# Side chain by side chain: a minibinder for a bacterial globin

The target was a protozoan/cyanobacterial globin family protein from Pseudomonadota.

Target sequence: MRALIACLSLVVATAMAPQPAAALSDDALYRALGEKAGIERVIETLLHRSLADPRIADTFEGANFERLEEKLVLQICELAGGPCVYDGLSMADSHMGQELTTAHFNALVENLRAAMAAEGVGFRAQNRLLALLAPMHRDVVTKP

Starting binder: QYEDYEYIIINDEDVDDEDIVDYEFIEIEFYPDDDYYDYMKWVYRYKLKDGSTLDVGIAAYEPK

Co-folded model of the target and the binder:
């Protein structure tokens, strides 16, 4: 809602103004990720890679992977401008007590980039999603 | 809860996906100062088919 308002209010066809659902401003990232089905595949690959990654596999000990996958899909979908609502805990609360490091965060991000690349997500869409995830570092990482 | 953040991506507009052969993480930077409550930047070095490299910055910051 908030991030979209300016673009929606300016849906005017001009020689230089593109528009529409203003794909680049409203749900362009969501579509570039392959919509919900694409995001589901990306998250599935992310989790498979991360469970095999000795840098971060231990951080998932005790996780309910079906629930984790569901919440990650909702989170990414909403961040990307999709039609989803994240209904999980805040980033601080969902990671409370895990003692996560910057190295853990960066390893997960590396696996996310690889998952997006494997699904054919373009480089610029990958960067956009990473930018949207960057503020969470402060709430996820307690051992910088 | 992150609605007040602003985002900057530096140098990715001139790169075609088909030209990228590899990338590496270079650095993460935190830079709180008088203008920002929070600031974070990743720098990735992309290797292109022609042997050149391009450093891409992906940053988010919360203005005061």
């Amino acid at each position: 809602m908030r991030a979209l308002i300016a673009c929606l209010s300016l849906v005017v066809a001009t020689a230089m103004a593109p528009q529409p659902a203003a794909a680049l401003s409203d749900d362009a990232l969501y579509r570039a990720l392959g919509e919900k089905a694409g995001i589901e595949r990306v998250i599935e690959t992310l989790l498979h890679r991360s469970l095999a990654d000795p840098r971060i596999a231990d951080t998932f000990e005790g996780a309910n992977f079906e629930r984790l996958e569901e919440k990650l899909v909702l989170q990414i979908c909403e961040l990307a401008g999709g039609p989803c609502v994240y209904d999980g805990l805040s980033m601080a609360d969902s990671h409370m007590g895990q003692e996560l490091t910057t190295a853990h965060f960066n390893a997960l991000v590396e696996n996310l980039r690889a998952a997006m690349a494997a699904e054919g997500v373009g480089f610029r869409a990958q960067n956009r999603l990473l930018a949207l995830l960057a503020p969470m570092h402060r709430d996820v990482v307690t051992k910088p | 809860q992150y609605e007040d953040y602003e985002y900057i991506i530096i140098n990715d507009e001139d790169v075609d996906d088909e030209d990228i052969v590899d990338y590496e993480f270079i650095e993460i930077e935190f830079y709180p100062d008088d203008d920002y409550y929070d600031y974070m930047k990743w720098v990735y070095r992309y290797k292109l088919k022609d042997g050149s490299t391009l450093d891409v910055g992906i940053a988010a910051y919360e203005p005061k």

All structures were computed, and each outcome came from comparing predicted interfaces, not from measurement.

## Trial 1

Carrying F30Y and A60V, the binder roughly matched the starting design in predicted affinity. Y30 gained a hydrogen bond to target N106, and V60 reached target A131 and A134, but binder Y7 and I9 lost packing, perhaps cancelling the gains. Neither replacement was kept.

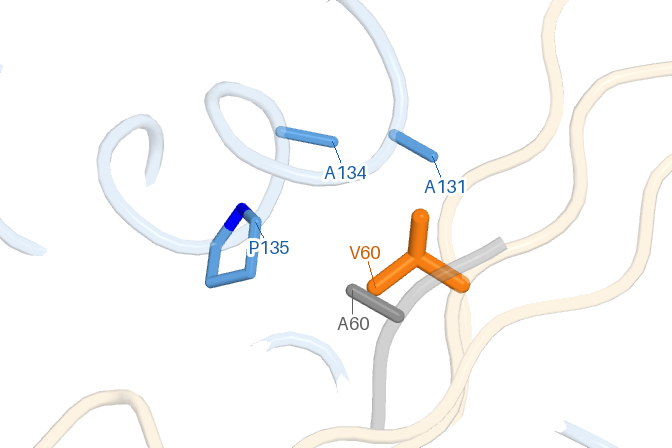
A60V beside target A131, A134 and P135, with the old side chain gray, the new one orange and target residues blue. Dashes in these pictures mark polar contacts in a single prediction; the text follows the consensus of the predictions, so the two can differ.

## Trial 2

Swapping in E3M and I9M weakened predicted binding. Binder E3 had no regular partner, whereas I9 had rested against target N127, R128 and A131. The variant could not be placed reliably, leaving the cause uncertain.

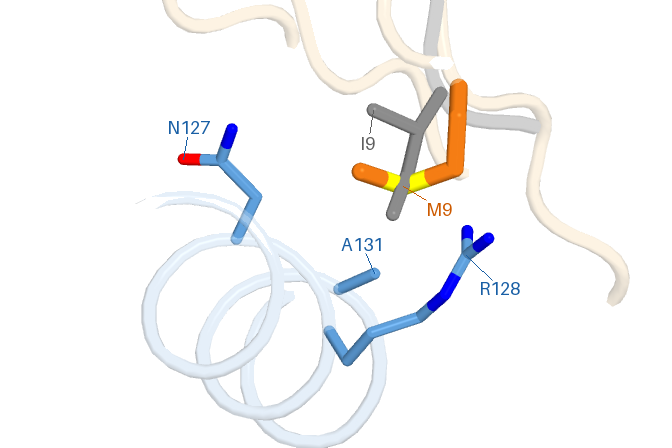
I9M with target N127, R128 and A131.

## Trial 3

Against the starting design, the D12E and Y44W variant was predicted to bind tighter, and it became the working design. The longer E12 left target F123, kept the hydrogen bond to target N127 and added a backbone one with target R124. On the binder's third strand, W44 lay against target E110 and R113, where tyrosine had met R113 and L130. Its broader ring may suit those long side chains, though either replacement could explain the gain.

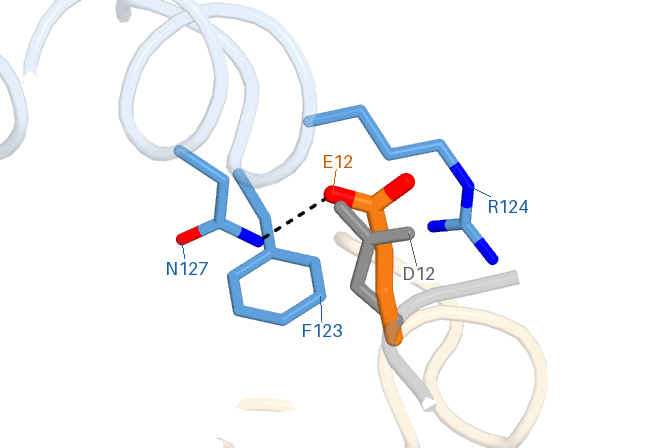
D12E with target F123, R124 and N127.

## Trial 4

With I9F and A60L, the modelled interaction was far weaker than the working design's. F9 moved from target N127 to R128 and A131, while L60 touched target A134 as well as P135. Binder E12 lost its hydrogen bond to target N127. The bulkier strand residues may have crowded the target's helical face.

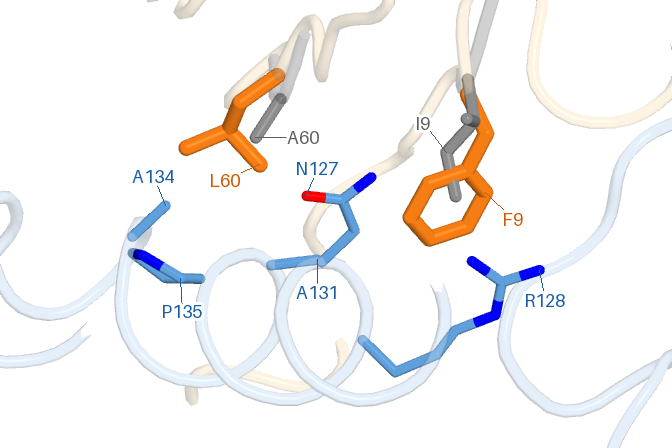
I9F and A60L with target N127, R128, A131, A134 and P135, the old binder overlaid on the new pose.

## Trial 5

Swapping in V15N gave a weaker predicted binder. This loop position kept its backbone hydrogen bond to target R124, but binder E12 traded its own for a salt bridge, and binder E62 lost its bridge to target R138. The polar asparagine may have unsettled the loop.

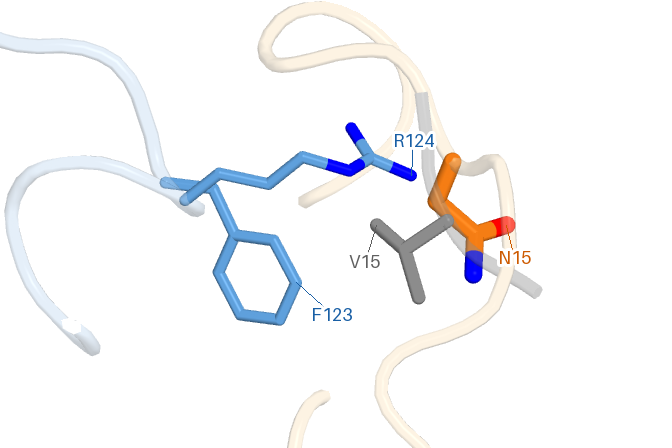
V15N with target F123 and R124.

## Trial 6

Next to the working design, the D17S and A60V variant was predicted to bind far more weakly. Binder D17 had touched target G122 and F123, hydrogen-bonding to the latter's backbone. No dependable arrangement emerged for the variant, but valine was tolerated in trial 1, making the lost aspartate the likelier cause.

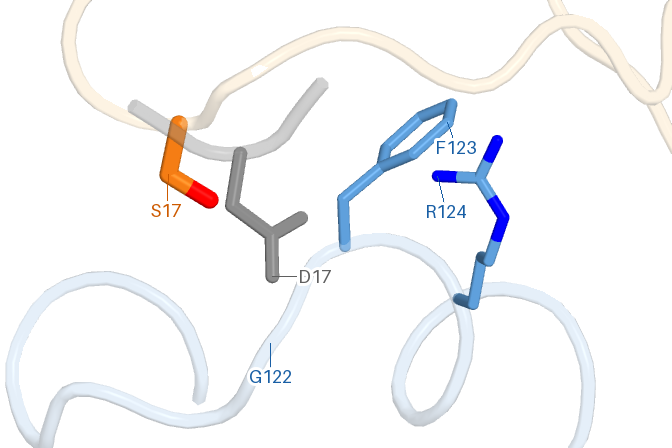
D17S with target G122, F123 and R124, the variant overlaid on the earlier pose.

## Trial 7

Carrying Y2V and F30L, the binder formed a weaker predicted interaction. Y2 had nestled among target M91, P135, M136 and D139, hydrogen-bonding to the last. Valine, short and lacking a hydroxyl, held none of these, which probably outweighed L30's added contact with target T102.

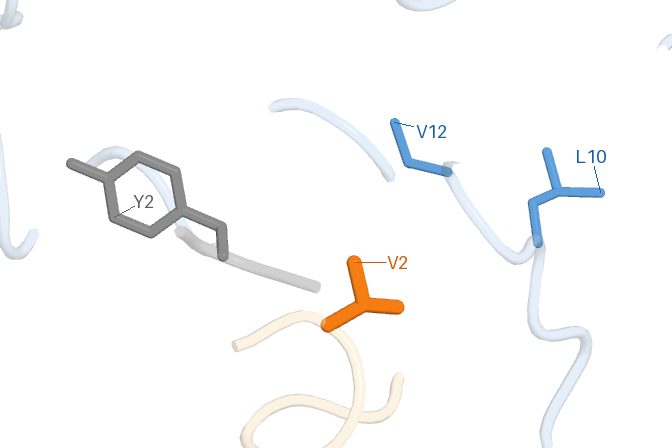
Y2V with target L10 and V12, the old binder overlaid on the new pose.

## Trial 8

With Y2G and W44R swapped in, predicted binding ended up weaker. Glycine gave up all of Y2's contacts. R44 stayed against target R113, left E110, and reached L130 and N127 as the binder shifted. The loss of either aromatic ring could have been responsible.

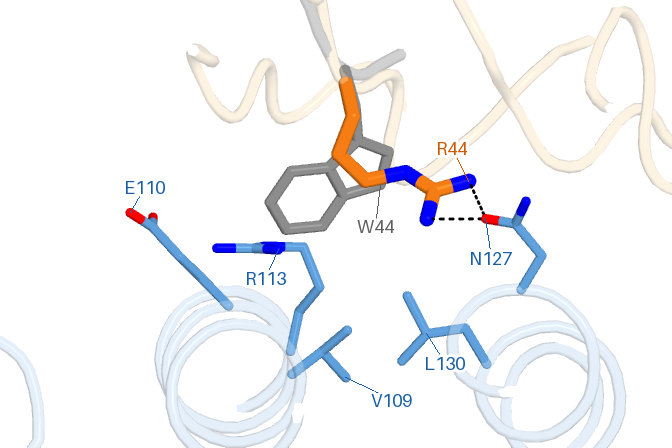
W44R with target V109, E110, R113, N127 and L130.

## Trial 9

Compared with the working design, the Y5F and I28S variant was predicted to bind tighter, and both replacements were kept. F5 stayed on target P135 and packed against target R138 instead of hydrogen-bonding to it. On the second strand, S28 exchanged isoleucine's contact with target T102 for a hydrogen bond to target N106. A small hydroxyl plausibly suits that polar patch, but neither change was tested alone.

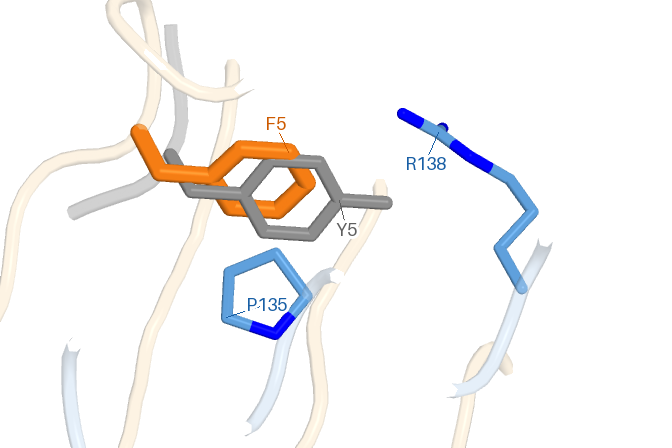
Y5F with target P135 and R138.

## Trial 10

With F5R and E13K, the computed interaction was far weaker. R5 kept target P135 but lost R138, and binder Y2 let go of target P135 and D139. K13 gained only a backbone hydrogen bond to target R124. Both new positive charges sat near target arginines, suggesting repulsion.

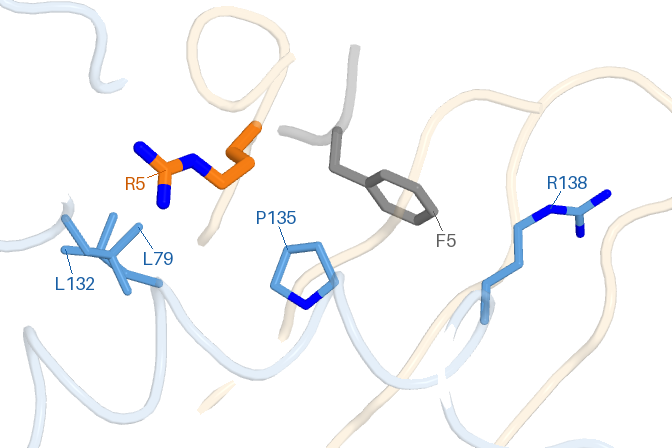
F5R with target L79, L132, P135 and R138.

## Trial 11

Swapping in E13M and A60D left a far weaker predicted binder. Position 13 still only grazed target R124. D60 formed a salt bridge with target R138, but also pressed a charge against the target's nonpolar A134 and P135, which was probably costly. Binder Y2 also lost much of its hold.

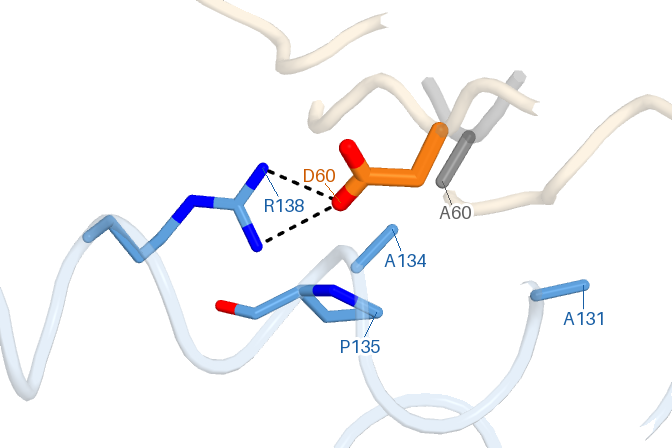
A60D with target A131, A134, P135 and R138.

## Trial 12

Against the working design, the E62I variant was predicted to bind far tighter, and it was carried forward. Glutamate on the fourth strand had only brushed target R138. Isoleucine settled onto target A134 and P135 and made a backbone hydrogen bond with R138. Covering that nonpolar patch likely helped, as may new contacts such as binder Y23 with target A117.

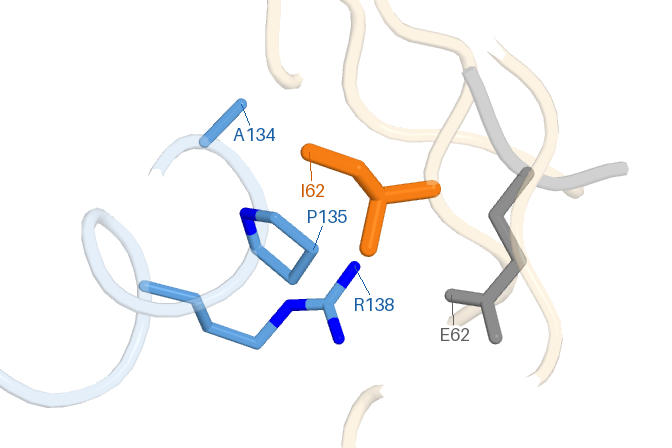
E62I with target A134, P135 and R138, the old binder overlaid on the new pose.

## Trial 13

Carrying E12W and Y23V, the binder made a weaker modelled interaction. E12 had formed salt bridges with target R124 and R128 and a hydrogen bond with N127; uncharged tryptophan merely leaned on R124. The smaller V23 lost target A117, and the binder shifted. Both losses may have mattered.

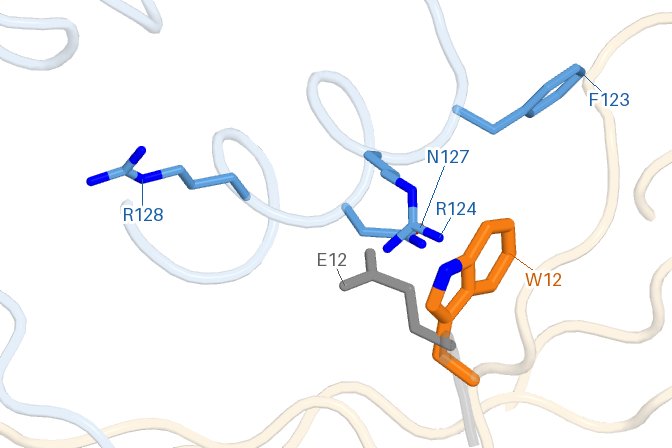
E12W with target F123, R124, N127 and R128.

## Trial 14

With I8E and F30Y swapped in, predicted binding stayed about level, and neither was kept. Binder I8 had only skimmed target P20, and glutamate found no lasting partner. Y30 sat against target H137 and P144, as phenylalanine had.

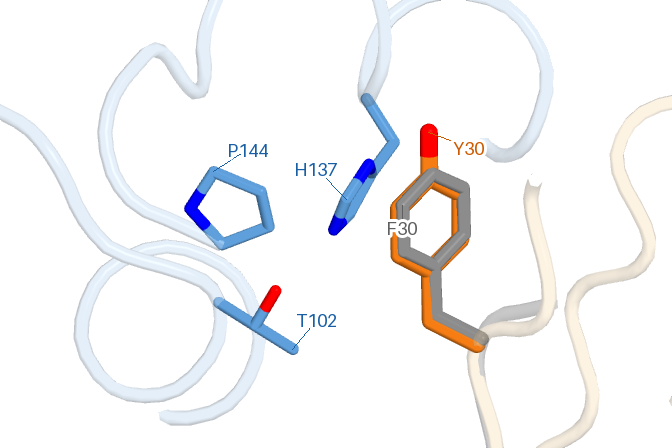
F30Y with target T102, H137 and P144.

## Trial 15

The variant with F30Y alone and the working design were predicted to bind about equally, so F30 stayed. Either ring met target H137 and P144, and the extra hydroxyl apparently offered little.

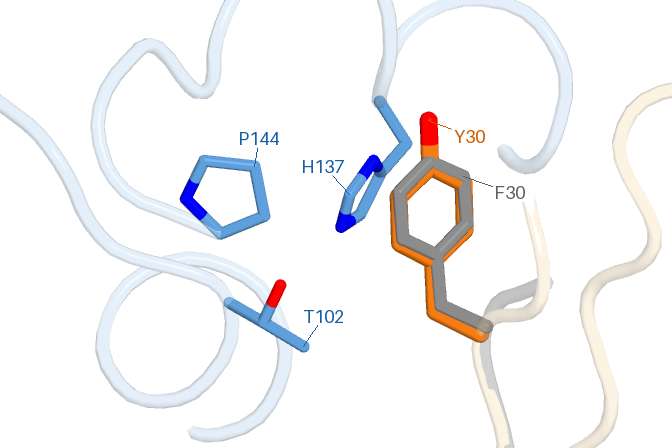
F30Y alone, with target T102, H137 and P144.

## Trial 16

With E12K and A60R, the predicted interaction was far weaker. K12 lost glutamate's whole network, plausibly repelled by target R124 and R128. Where alanine had just brushed target A134, R60 spread across A131, A134 and P135. The binder shifted, and its Y2 lost packing.

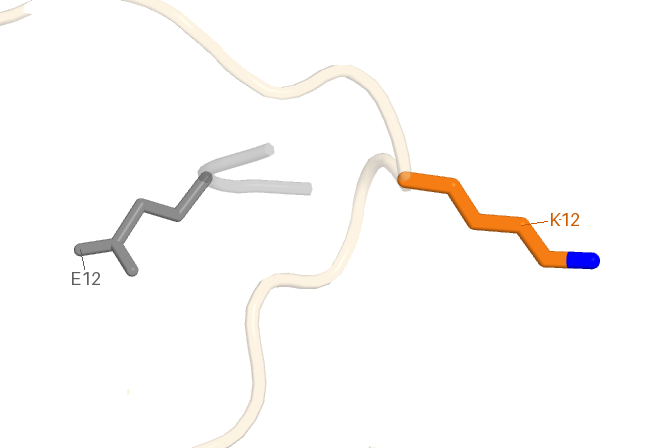
E12K, the old binder overlaid on the new pose, with no target residue near enough to draw.

## Trial 17

Swapping in F5H and K64A lowered predicted affinity. H5 kept target L132 and P135 and added a hydrogen bond to the target A131 backbone, while position 64 remained marginal. The cost may have been indirect: binder M40 left target A134, and binder I62 lost its backbone bond to target R138.

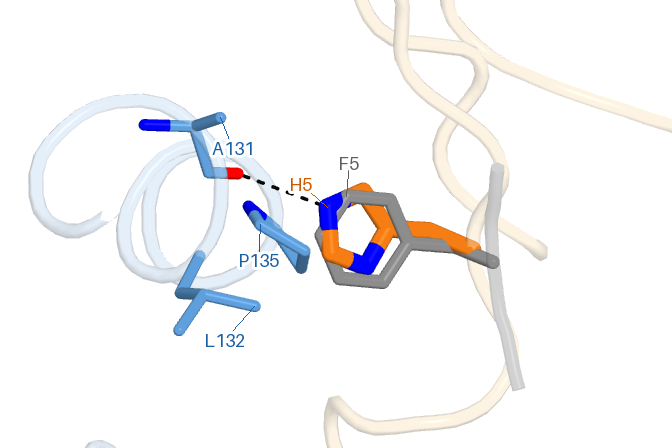
F5H with target A131, L132 and P135.

## Trial 18

Beside the working design, the D16E variant was predicted to bind about the same and was not kept. This loop aspartate had no consistent partner, and the longer glutamate scarcely reached target R124.

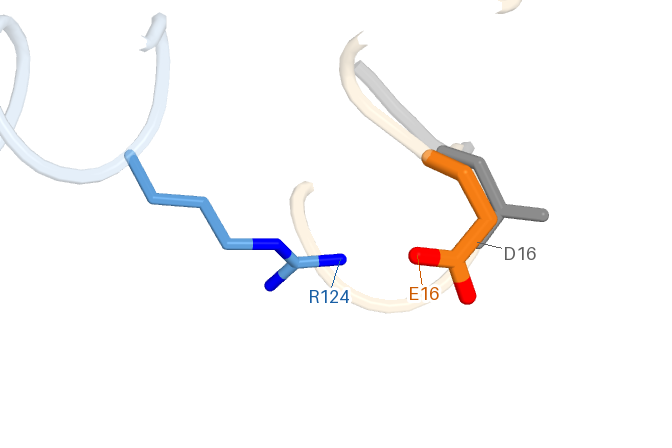
D16E with target R124.

## Trial 19

Carrying Y7Q and W44Y, the binder formed a far weaker predicted interaction. Q7 lost the ring's contacts with target A21 and A131, and Y44 kept target R113 and L130 but not E110. Reduced aromatic surface is a plausible cause, though the two effects could not be separated.

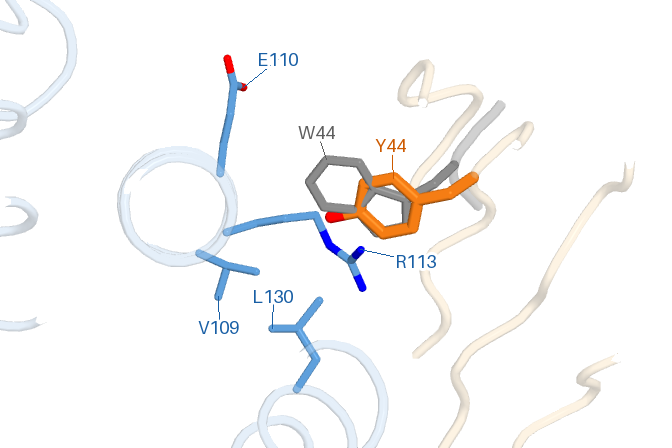
W44Y with target V109, E110, R113 and L130.

## The final design

The best design combined Y5F, D12E, I28S, Y44W and E62I, and was predicted to bind far more strongly than the start, with a confidently modelled interface.

Final sequence: QYEDFEYIIINEEDVDDEDIVDYEFIESEFYPDDDYYDYMKWVWRYKLKDGSTLDVGIAAYIPK

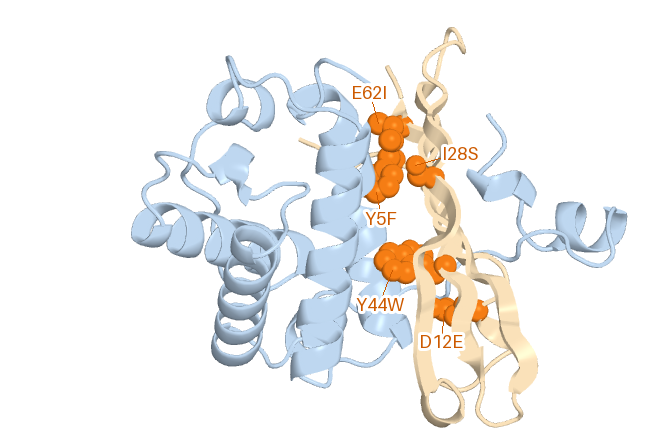
The final complex, with the target pale blue, the binder pale orange and the changed side chains as orange spheres.

## What this target wants

The predictions favor nonpolar cover around target P135, supplied by binder Y2, F5 and I62, with the isoleucine the only gain traced to a single replacement. They also favor aromatic strand residues: binder Y7 on target A131, and Y23 and W44 around target R113. Binder W42 and I58 packed around target L130 but were never varied.

Polar contacts in the favored design came from binder E12 beside target R124 and R128, binder D17 at the target F123 backbone, and binder S28 beside target N106.

The predictions argue against positive charges at binder positions 5, 12 and 13, asparagine at 15, removing the ring at 2 or 7, and anything charged or larger than valine at 60. Except at position 15, these warnings rest on paired replacements.